# Antibody Fv mutants against a PTS family porter

Target, a PTS family porter from the Terrabacteria group (possibly a single domain): MKRVEHILAALGGVDNVVSIEPCVTRLRCQVRNCEQVDEQALRRAGVHGVTVQGQSVQVIVGPDADLLASDLEDLWGEDHET

Starting Fv: VH: QVQLQESGPGLVKPSETLSLTCTVSGFSVSSYLLHWVRQAPGKGLEWLGVITNSGKTYYNTPFTSRLTISVDTSKNQFSLKLSSVTAADTAVYYCARLEDDDDDHWGQGTLVTVSS VL: EIVLTQSPDFQSVTPKEKVTITCRASQSVYDLLHWYQQKPDQSPKLLIKHASTLVSGIPSRFSGSGSGTDFTLTINSLEAEDAATYYCQQQADFPMTFGQGTKLEIK

A model of the two together, with the target as the first chain:
């Protein structure tokens, strides 16, 4: 399973994710249910830091945040728009 | 195999534009973040900038007015242009693919000398 | 911009000894701190990724530690081939920055 698939699953999967926006080295995510966010799974997926505040989740992913966001949106769009 | 190779003139006159091309193989330039790094003789490594997979660029502060990084997807190449060069721009120039979850891929470097 | 300060700038070392190089960041870089080795006329070679992850193919005598702002590269039992310049690099923010370098020589 690719890194982006692990990250998406750790955020609670496509049904739990509202939005993902890259910002320099982080992903700024909105989720429906923050209890579905698995911080340990994010760290096992190679995430360098996580902040969860309510439904807002910031994930430190490093310099390829734009690339990861594109890949996550492709996965999210495929499953979401089926 | 992932490979990167710098090419361009080894000698550039002051006030002119330094222009280098990085030819890549084993991956598409449109799928990765692509970096330029330089090293003046006897000095340390200096990051110049990056172009993202979406075409967005980030440049190191001293270079924001002089540096252009661009991609040519049809040739699978990306390039660097540095305008108004001086002797301080004499350096070995490297292109690189730097990823968070994989090993680094660097070109072998090309020396560019700025001299009259 | 994040400034990385290495210590020492230069060190002359006897083979088989332990070498420690430090890197201090002006603000937190999390674990997004990498160590490179560079020999004359060569491209930089990645040794340690994410502060402490040894890159495949790098000898186990190399190790890294630290997080946040204070990082250390350690060479346990220095070999002659380890004579090189070592750089730390942060990838936590743009511009990416390198430390000024530490040159190791063999006595």
């Amino acid at each position: 399973m690719k890194r982006v698939e692990h990250i998406l699953a750790a955020l609670g999967g496509v049904d739990n994710v509202v939005s993902i926006e890259p910002c320099v080295t982080r992903l700024r995510c909105q989720v429906r249910n923050c209890e579905q966010v698995d911080e340990q799974a994010l760290r096992r997926a190679g995430v360098h830091g996580v902040t969860v505040q309510g439904q807002s989740v910031q994930v430190i992913v490093g310099p390829d945040a734009d690339l990861l966001a594109s890949d996550l949106e492709d996965l999210w769009g495929e499953d979401h728009e089926t | 195999q992932v490979q990167l190779q710098e090419s361009g003139p080894g000698l550039v006159k002051p006030s002119e534009t330094l222009s280098l091309t990085c030819t890549v193989s084993g991956f598409s330039v449109s799928s990765y973040l692509l970096h330029w790094v330089r090293q003046a003789p006897g000095k340390g490594l200096e990051w110049l900038g990056v172009i993202t997979n979406s075409g967005k660029t980030y440049y190191n502060t001293p270079f924001t007015s002089r540096l252009t990084i661009s991609v040519d997807t049809s040739k699978n190449q990306f390039s660097l242009k540095l305008s108004s060069v001086t002797a301080a721009d004499t350096a070995v120039y490297y292109c690189a693919r730097l990823e968070d979850d994989d090993d680094d891929h660097w070109g072998q470097g090309t020396l560019v000398t700025v001299s009259s | 911009e994040i400034v990385l300060t290495q210590s020492p700038d230069f060190q002359s070392v006897t083979p088989k000894e332990k070498v420690t190089i430090t890197c201090r960041a002006s603000q937190s870089v999390y674990d997004l701190l990498h160590w490179y080795q560079q020999k004359p006329d060569q491209s930089p070679k990645l040794l340690i990724k994410h502060a402490s992850t040894l890159v495949s193919g790098i000898p186990s005598r190399f190790s890294g530690s630290g997080s946040g702002t204070d990082f250390t590269l350690t060479i346990n039992s220095l070999e002659a081939e380890d004579a090189a310049t070592y750089y730390c690099q942060q990838q936590a923010d743009f511009p990416m920055t390198f430390g000024q370098g530490t040159k190791l020589e063999i006595k």

The site on the target spans loop residues V24, T25, G46 and V61 to D64, strand residues H48, G49 and I60, and helical residues R3, D66, L67 and S70. Numbering is sequential along each chain and follows no antibody scheme.

All structures and outcomes here are computed, not measured. Each mutant is built from and compared with the reference, the best design so far, which is initially the starting Fv.

## 1. Light-chain A92P

Light-chain A92, in CDR-L3, hydrogen-bonds through its backbone to target T25. When A92P goes into the binder, predicted affinity falls. The mutant cannot be placed reliably on the target, so its contacts are unknown. Proline lacks an amide hydrogen and restricts the backbone, either of which could disrupt that bond. The reference stays.

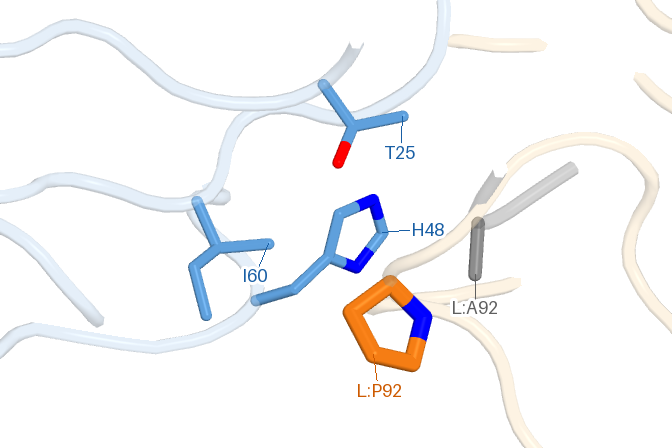
Light-chain A92P, with the old side chain in gray, the new one in orange, and target T25, H48 and I60 in blue. These views use one predicted model apiece and draw its polar contacts as dashes; the text follows the consensus of the predictions, so the two can differ.

## 2. Light-chain L32T

Light-chain L32, in CDR-L1, rests against target H48 and G62. L32T weakens predicted binding and is dropped. No dependable arrangement of the complex emerges. A shorter, more polar threonine may be unable to cover the surface that leucine reaches.

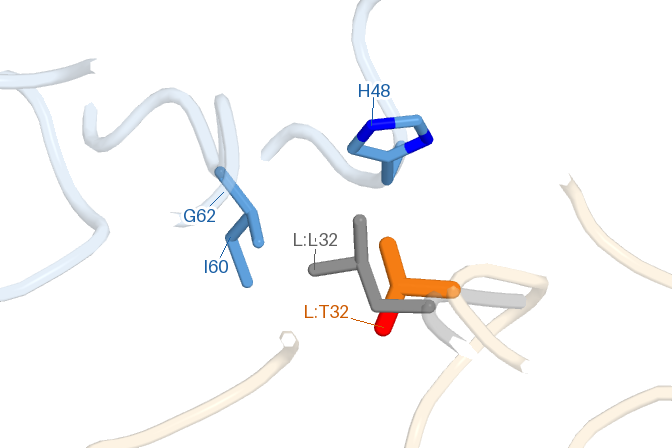
Light-chain L32T with target H48, I60 and G62.

## 3. Heavy-chain Y32I

Heavy-chain Y32, in CDR-H1, only grazes target L67. Following Y32I, modelled binding is enhanced, and this mutant becomes the reference.

Isoleucine makes equally little contact, but its surroundings change. Heavy-chain L33 now meets target L67, and heavy-chain E99 comes against the similarly charged target D64, while heavy-chain N53 loses its hydrogen bond to the target L67 backbone. Removing the ring may let the loops settle differently, though the contacts give no clear explanation.

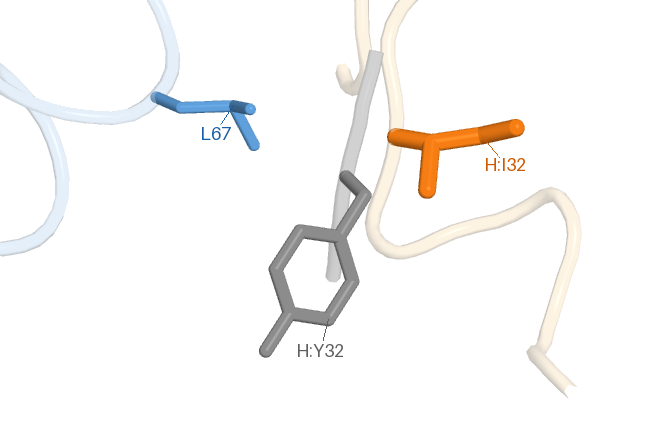
Heavy-chain Y32I with target L67.

## 4. Heavy-chain D101F

Heavy-chain D101, in CDR-H3, lies near another negative charge, target D64. Were the binder to take on D101F, the expected result would be a loss of binding, so aspartate stays.

Phenylalanine finds no lasting partner, and heavy-chain D100 loses its packing against target H48. Any relief of repulsion seems outweighed. Aspartate may support the loop's shape or complement positively charged target R3, which it touches in the starting Fv.

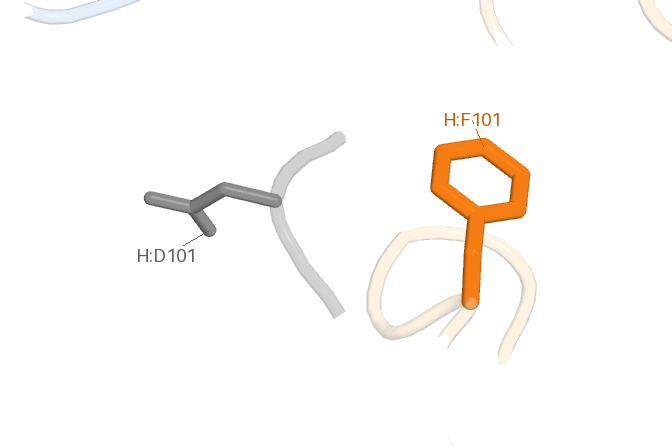
Heavy-chain D101F, with the old binder overlaid on the new pose and no target residue near enough to draw.

## 5. Heavy-chain D100I

Heavy-chain D100, in CDR-H3, forms a salt bridge with target R3, lies against and hydrogen-bonds to target H48, and makes a backbone hydrogen bond to target D64. With D100I in the binder, predicted affinity falls sharply, and the reference stands.

Isoleucine keeps none of these contacts. Heavy-chain Y58 also leaves target V24, and heavy-chain E99 leaves target D64. The carboxylate probably anchors the loop in a polar site where a hydrocarbon side chain can supply neither charge nor hydrogen bonds.

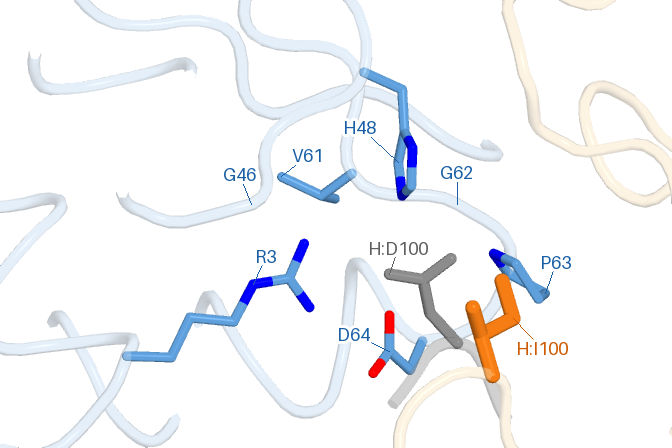
Heavy-chain D100I with target R3, G46, H48 and V61 to D64.

## 6. Light-chain M96L

Light-chain M96, in CDR-L3, sits against target P63. M96L has essentially no effect on predicted binding and is not carried forward. Leucine makes no consistent contact with the target, which suggests that methionine's contact with the proline contributes little.

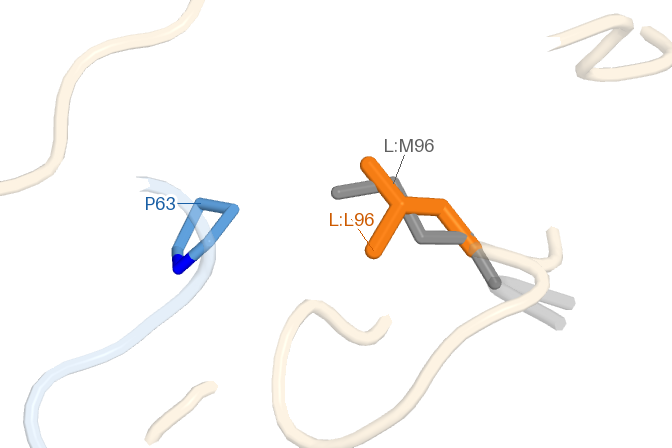
Light-chain M96L with target P63.

## 7. Heavy-chain N53S

Heavy-chain N53, in CDR-H2, leans against target L67. Following N53S, computed binding is greatly reduced, and asparagine is retained.

Serine only skims target D66 and L67. Heavy-chain L33 gains contact with target P63 and heavy-chain S54 hydrogen-bonds to target D66, but heavy-chain E99 parts from target D64 and heavy-chain D100 loses its salt bridge to target R3. Asparagine's longer reach may hold the heavy chain in a position that also serves CDR-H3.

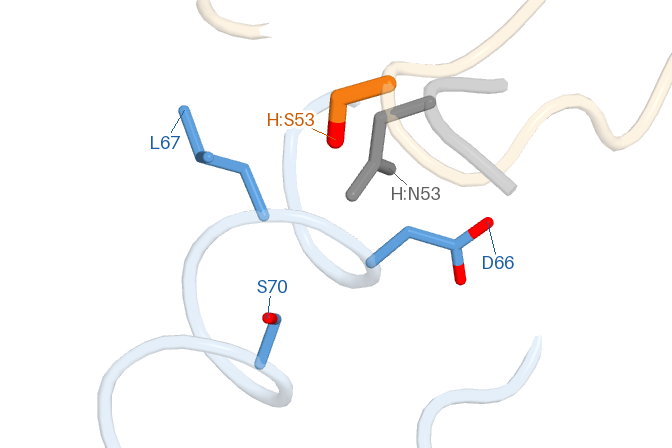
Heavy-chain N53S with target D66, L67 and S70.

## 8. Heavy-chain E99S

Heavy-chain E99, in CDR-H3, presses against target D64, bringing two carboxylates close together. Were the binder to take on E99S, the predicted result would be an improvement in binding. This mutant becomes the reference, carrying heavy-chain Y32I/E99S.

Serine hydrogen-bonds to target D64, and heavy-chain N53 regains its bond to the target L67 backbone. The likely reason for the gain is that a small hydrogen-bond donor replaces a repelling charge.

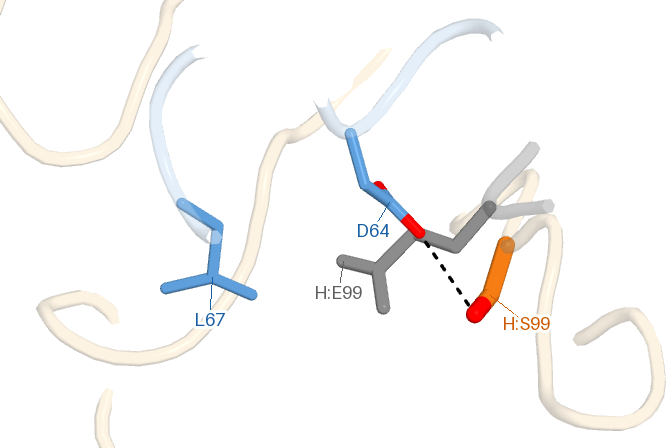
Heavy-chain E99S with target D64 and L67.

## 9. Heavy-chain L33Y

Heavy-chain L33, in CDR-H1, makes only glancing contact with target P63, D64 and L67. When L33Y is introduced, predicted affinity falls, and the reference is unchanged.

Tyrosine lies against target P63, D64, D66 and L67 and hydrogen-bonds to the target D66 backbone. Heavy-chain N53 and S54 also gain contacts with target D66. These additions do not explain the loss. The large ring may crowd the interface or shield the target's acidic groups from water.

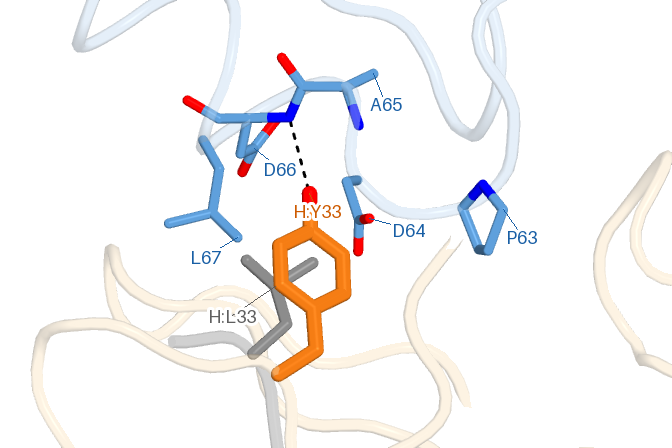
Heavy-chain L33Y with target P63 to L67.

## 10. Light-chain A92Y

Light-chain A92 reaches target T25 through a backbone hydrogen bond. A92Y leaves modelled binding about the same, so alanine stays.

Tyrosine keeps that bond, adds a backbone bond to target R26, and rests against target R26 and I60. Light-chain D93 gains a salt bridge to target R26, and heavy-chain D100 meets target G62 and P63, but light-chain Q91 and F94 both lose target P63. Gains and losses may cancel. Taken with the proline mutant, this suggests that the backbone matters more here than side-chain size.

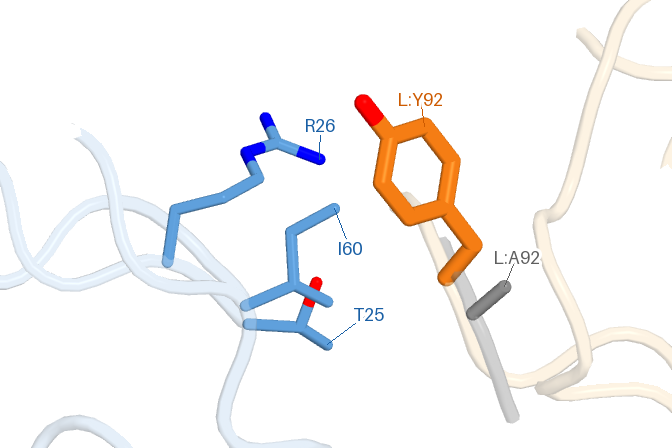
Light-chain A92Y with target T25, R26 and I60.

## 11. Light-chain Q91V

Light-chain Q91, in CDR-L3, contacts target P63. Following Q91V, predicted binding is essentially unaltered, and the substitution is not kept. Valine still meets the proline, although heavy-chain D100 loses its packing against target H48. The position appears to provide simple surface contact that does not need glutamine's amide.

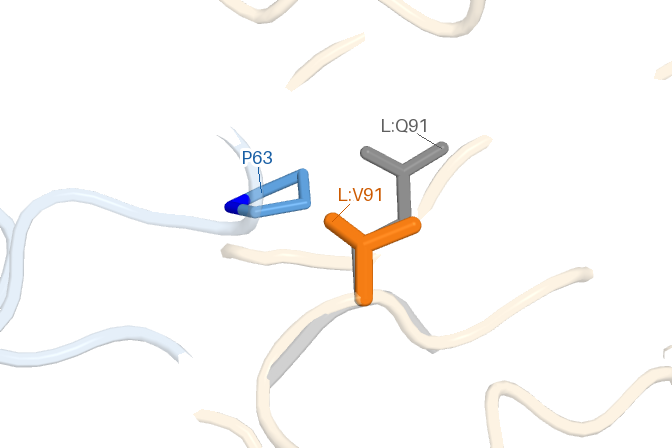
Light-chain Q91V with target P63.

## 12. Heavy-chain L33A

Heavy-chain L33 lightly brushes target P63, D64 and L67. Were the binder to take on L33A, the expected result would be stronger binding. The reference now carries heavy-chain Y32I/L33A/E99S.

Alanine just reaches target P63 and D64. Heavy-chain N53 settles against target D66, and heavy-chain S54 hydrogen-bonds to it. Light-chain Y30 gains target G49, while light-chain L32 loses target G62. The new contacts with target D66 also appear with heavy-chain L33Y, so they cannot alone explain the gain. Alanine ranks above leucine and leucine above tyrosine, suggesting that less bulk lets the surfaces fit with less strain.

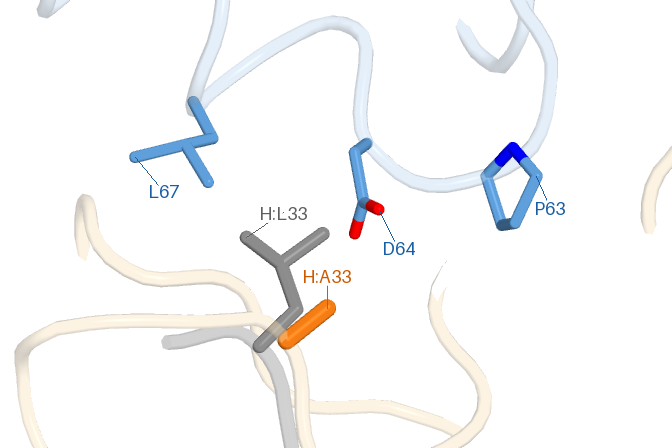
Heavy-chain L33A with target P63, D64 and L67.

## 13. Light-chain Y30R

Light-chain Y30, in CDR-L1, covers target H48, G49 and I60. With Y30R in the binder, computed affinity falls steeply, and tyrosine stays. Arginine keeps only the contact with target I60. A flat aromatic ring probably suits this strand surface much better than a flexible, charged chain.

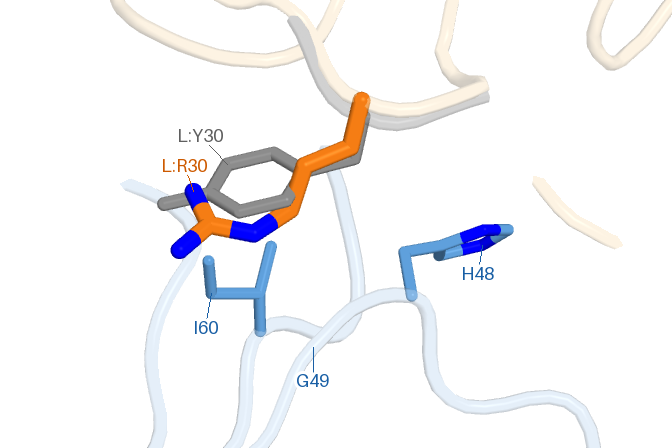
Light-chain Y30R with target H48, G49 and I60.

## 14. Heavy-chain Y58S

Heavy-chain Y58, in CDR-H2, lies against target V24. Y58S weakens predicted binding and is set aside.

Serine holds no stable contact with the target. Light-chain Y30 loses target G49 and light-chain F94 loses target T25, while light-chain L32 regains target G62. Serine is probably too short to replace the ring's hydrophobic cover over the valine.

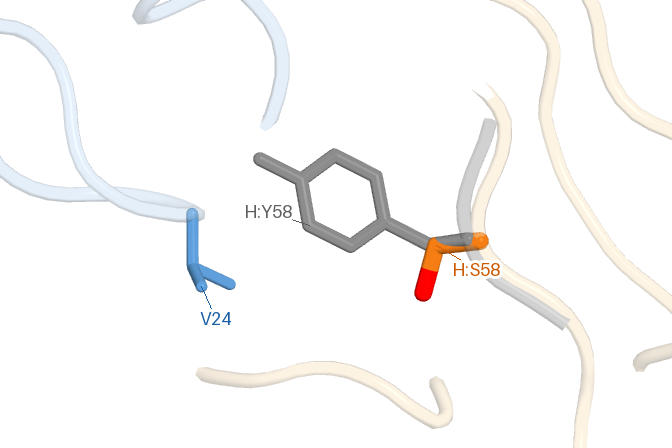
Heavy-chain Y58S with target V24.

## 15. Light-chain D31L

Light-chain D31, in CDR-L1, hydrogen-bonds to target H48. Following D31L, modelled binding is reduced, and the reference stands.

Leucine has no persistent partner, though light-chain L32 recovers target G62. Leucine resembles aspartate in shape, but its side chain cannot accept a hydrogen bond, so the missing bond is the likely cost.

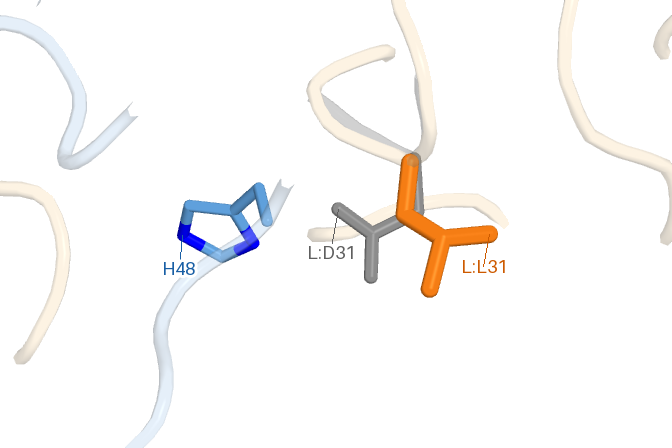
Light-chain D31L with target H48.

## 16. Light-chain D31M

Light-chain D31, the same hydrogen-bond partner of target H48, changes to methionine. Were the binder to take on D31M, the predicted result would be a loss of binding, so aspartate remains. Methionine also fails to engage the target consistently. Length and flexibility apparently do not make up for the lost polar group.

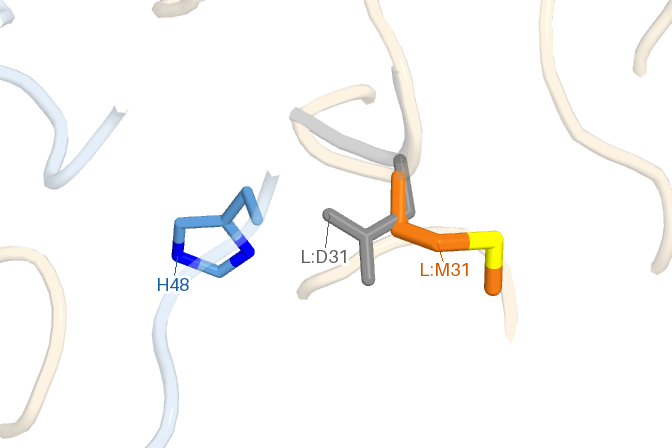
Light-chain D31M with target H48.

## 17. Heavy-chain I32W

Heavy-chain I32, in CDR-H1, sits just within reach of target D64 and L67. When I32W goes into the binder, predicted affinity falls, and isoleucine is kept.

Tryptophan makes fuller contact with target L67. Light-chain L32 regains target G62, but light-chain Y30 loses target G49. Both tyrosine and tryptophan fare worse than isoleucine here, so a large ring may shift how the Fv sits on the target.

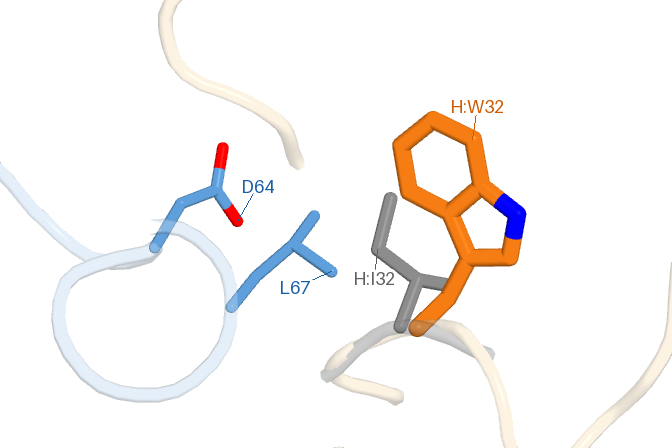
Heavy-chain I32W with target D64 and L67.

## The resulting design

The best design carries heavy-chain Y32I/L33A/E99S with an unchanged light chain. Its predicted binding is far better than that of the starting Fv, and confidence in its modelled interface is moderate.

Final Fv: VH: QVQLQESGPGLVKPSETLSLTCTVSGFSVSSIALHWVRQAPGKGLEWLGVITNSGKTYYNTPFTSRLTISVDTSKNQFSLKLSSVTAADTAVYYCARLSDDDDDHWGQGTLVTVSS VL: EIVLTQSPDFQSVTPKEKVTITCRASQSVYDLLHWYQQKPDQSPKLLIKHASTLVSGIPSRFSGSGSGTDFTLTINSLEAEDAATYYCQQQADFPMTFGQGTKLEIK

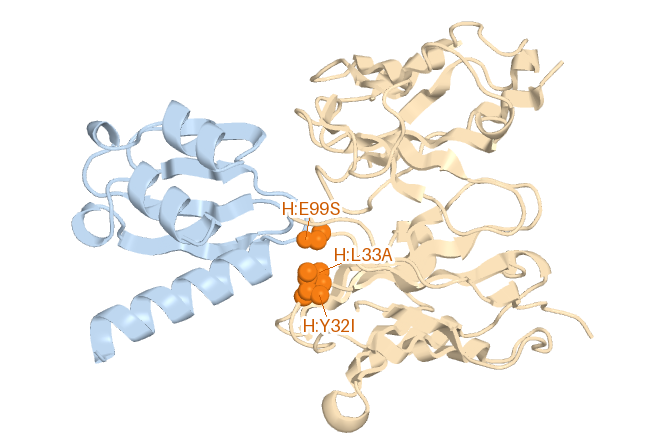
The whole final complex, with the target in pale blue, the binder in pale orange, and side chains that differ from the start as orange spheres.

## What this target wants from a binder

The predictions favor aspartates around target R3 and H48. Heavy-chain D100 engages both, heavy-chain D101 adds a salt bridge to the arginine in the final model, and light-chain D31 hydrogen-bonds to the histidine. Opposite target D64, they favor a small neutral donor, serine, at heavy-chain position 99.

They also favor aromatic rings at light-chain Y30, over target H48, G49 and I60, and at heavy-chain Y58, over target V24. Along the helix bearing target D66, L67 and S70, the preferred heavy-chain residues are asparagine at 53, isoleucine at 32 and a small alanine at 33. Light-chain positions 91, 92 and 96 are more tolerant, accepting valine, tyrosine and leucine respectively.

The largest predicted losses come from replacing heavy-chain D100, heavy-chain N53 or light-chain Y30. The predictions also argue against hydrophobic replacements for the interface aspartates, an acid at heavy-chain 99, large rings at heavy-chain 32 or 33, threonine in place of light-chain L32, and proline at light-chain 92.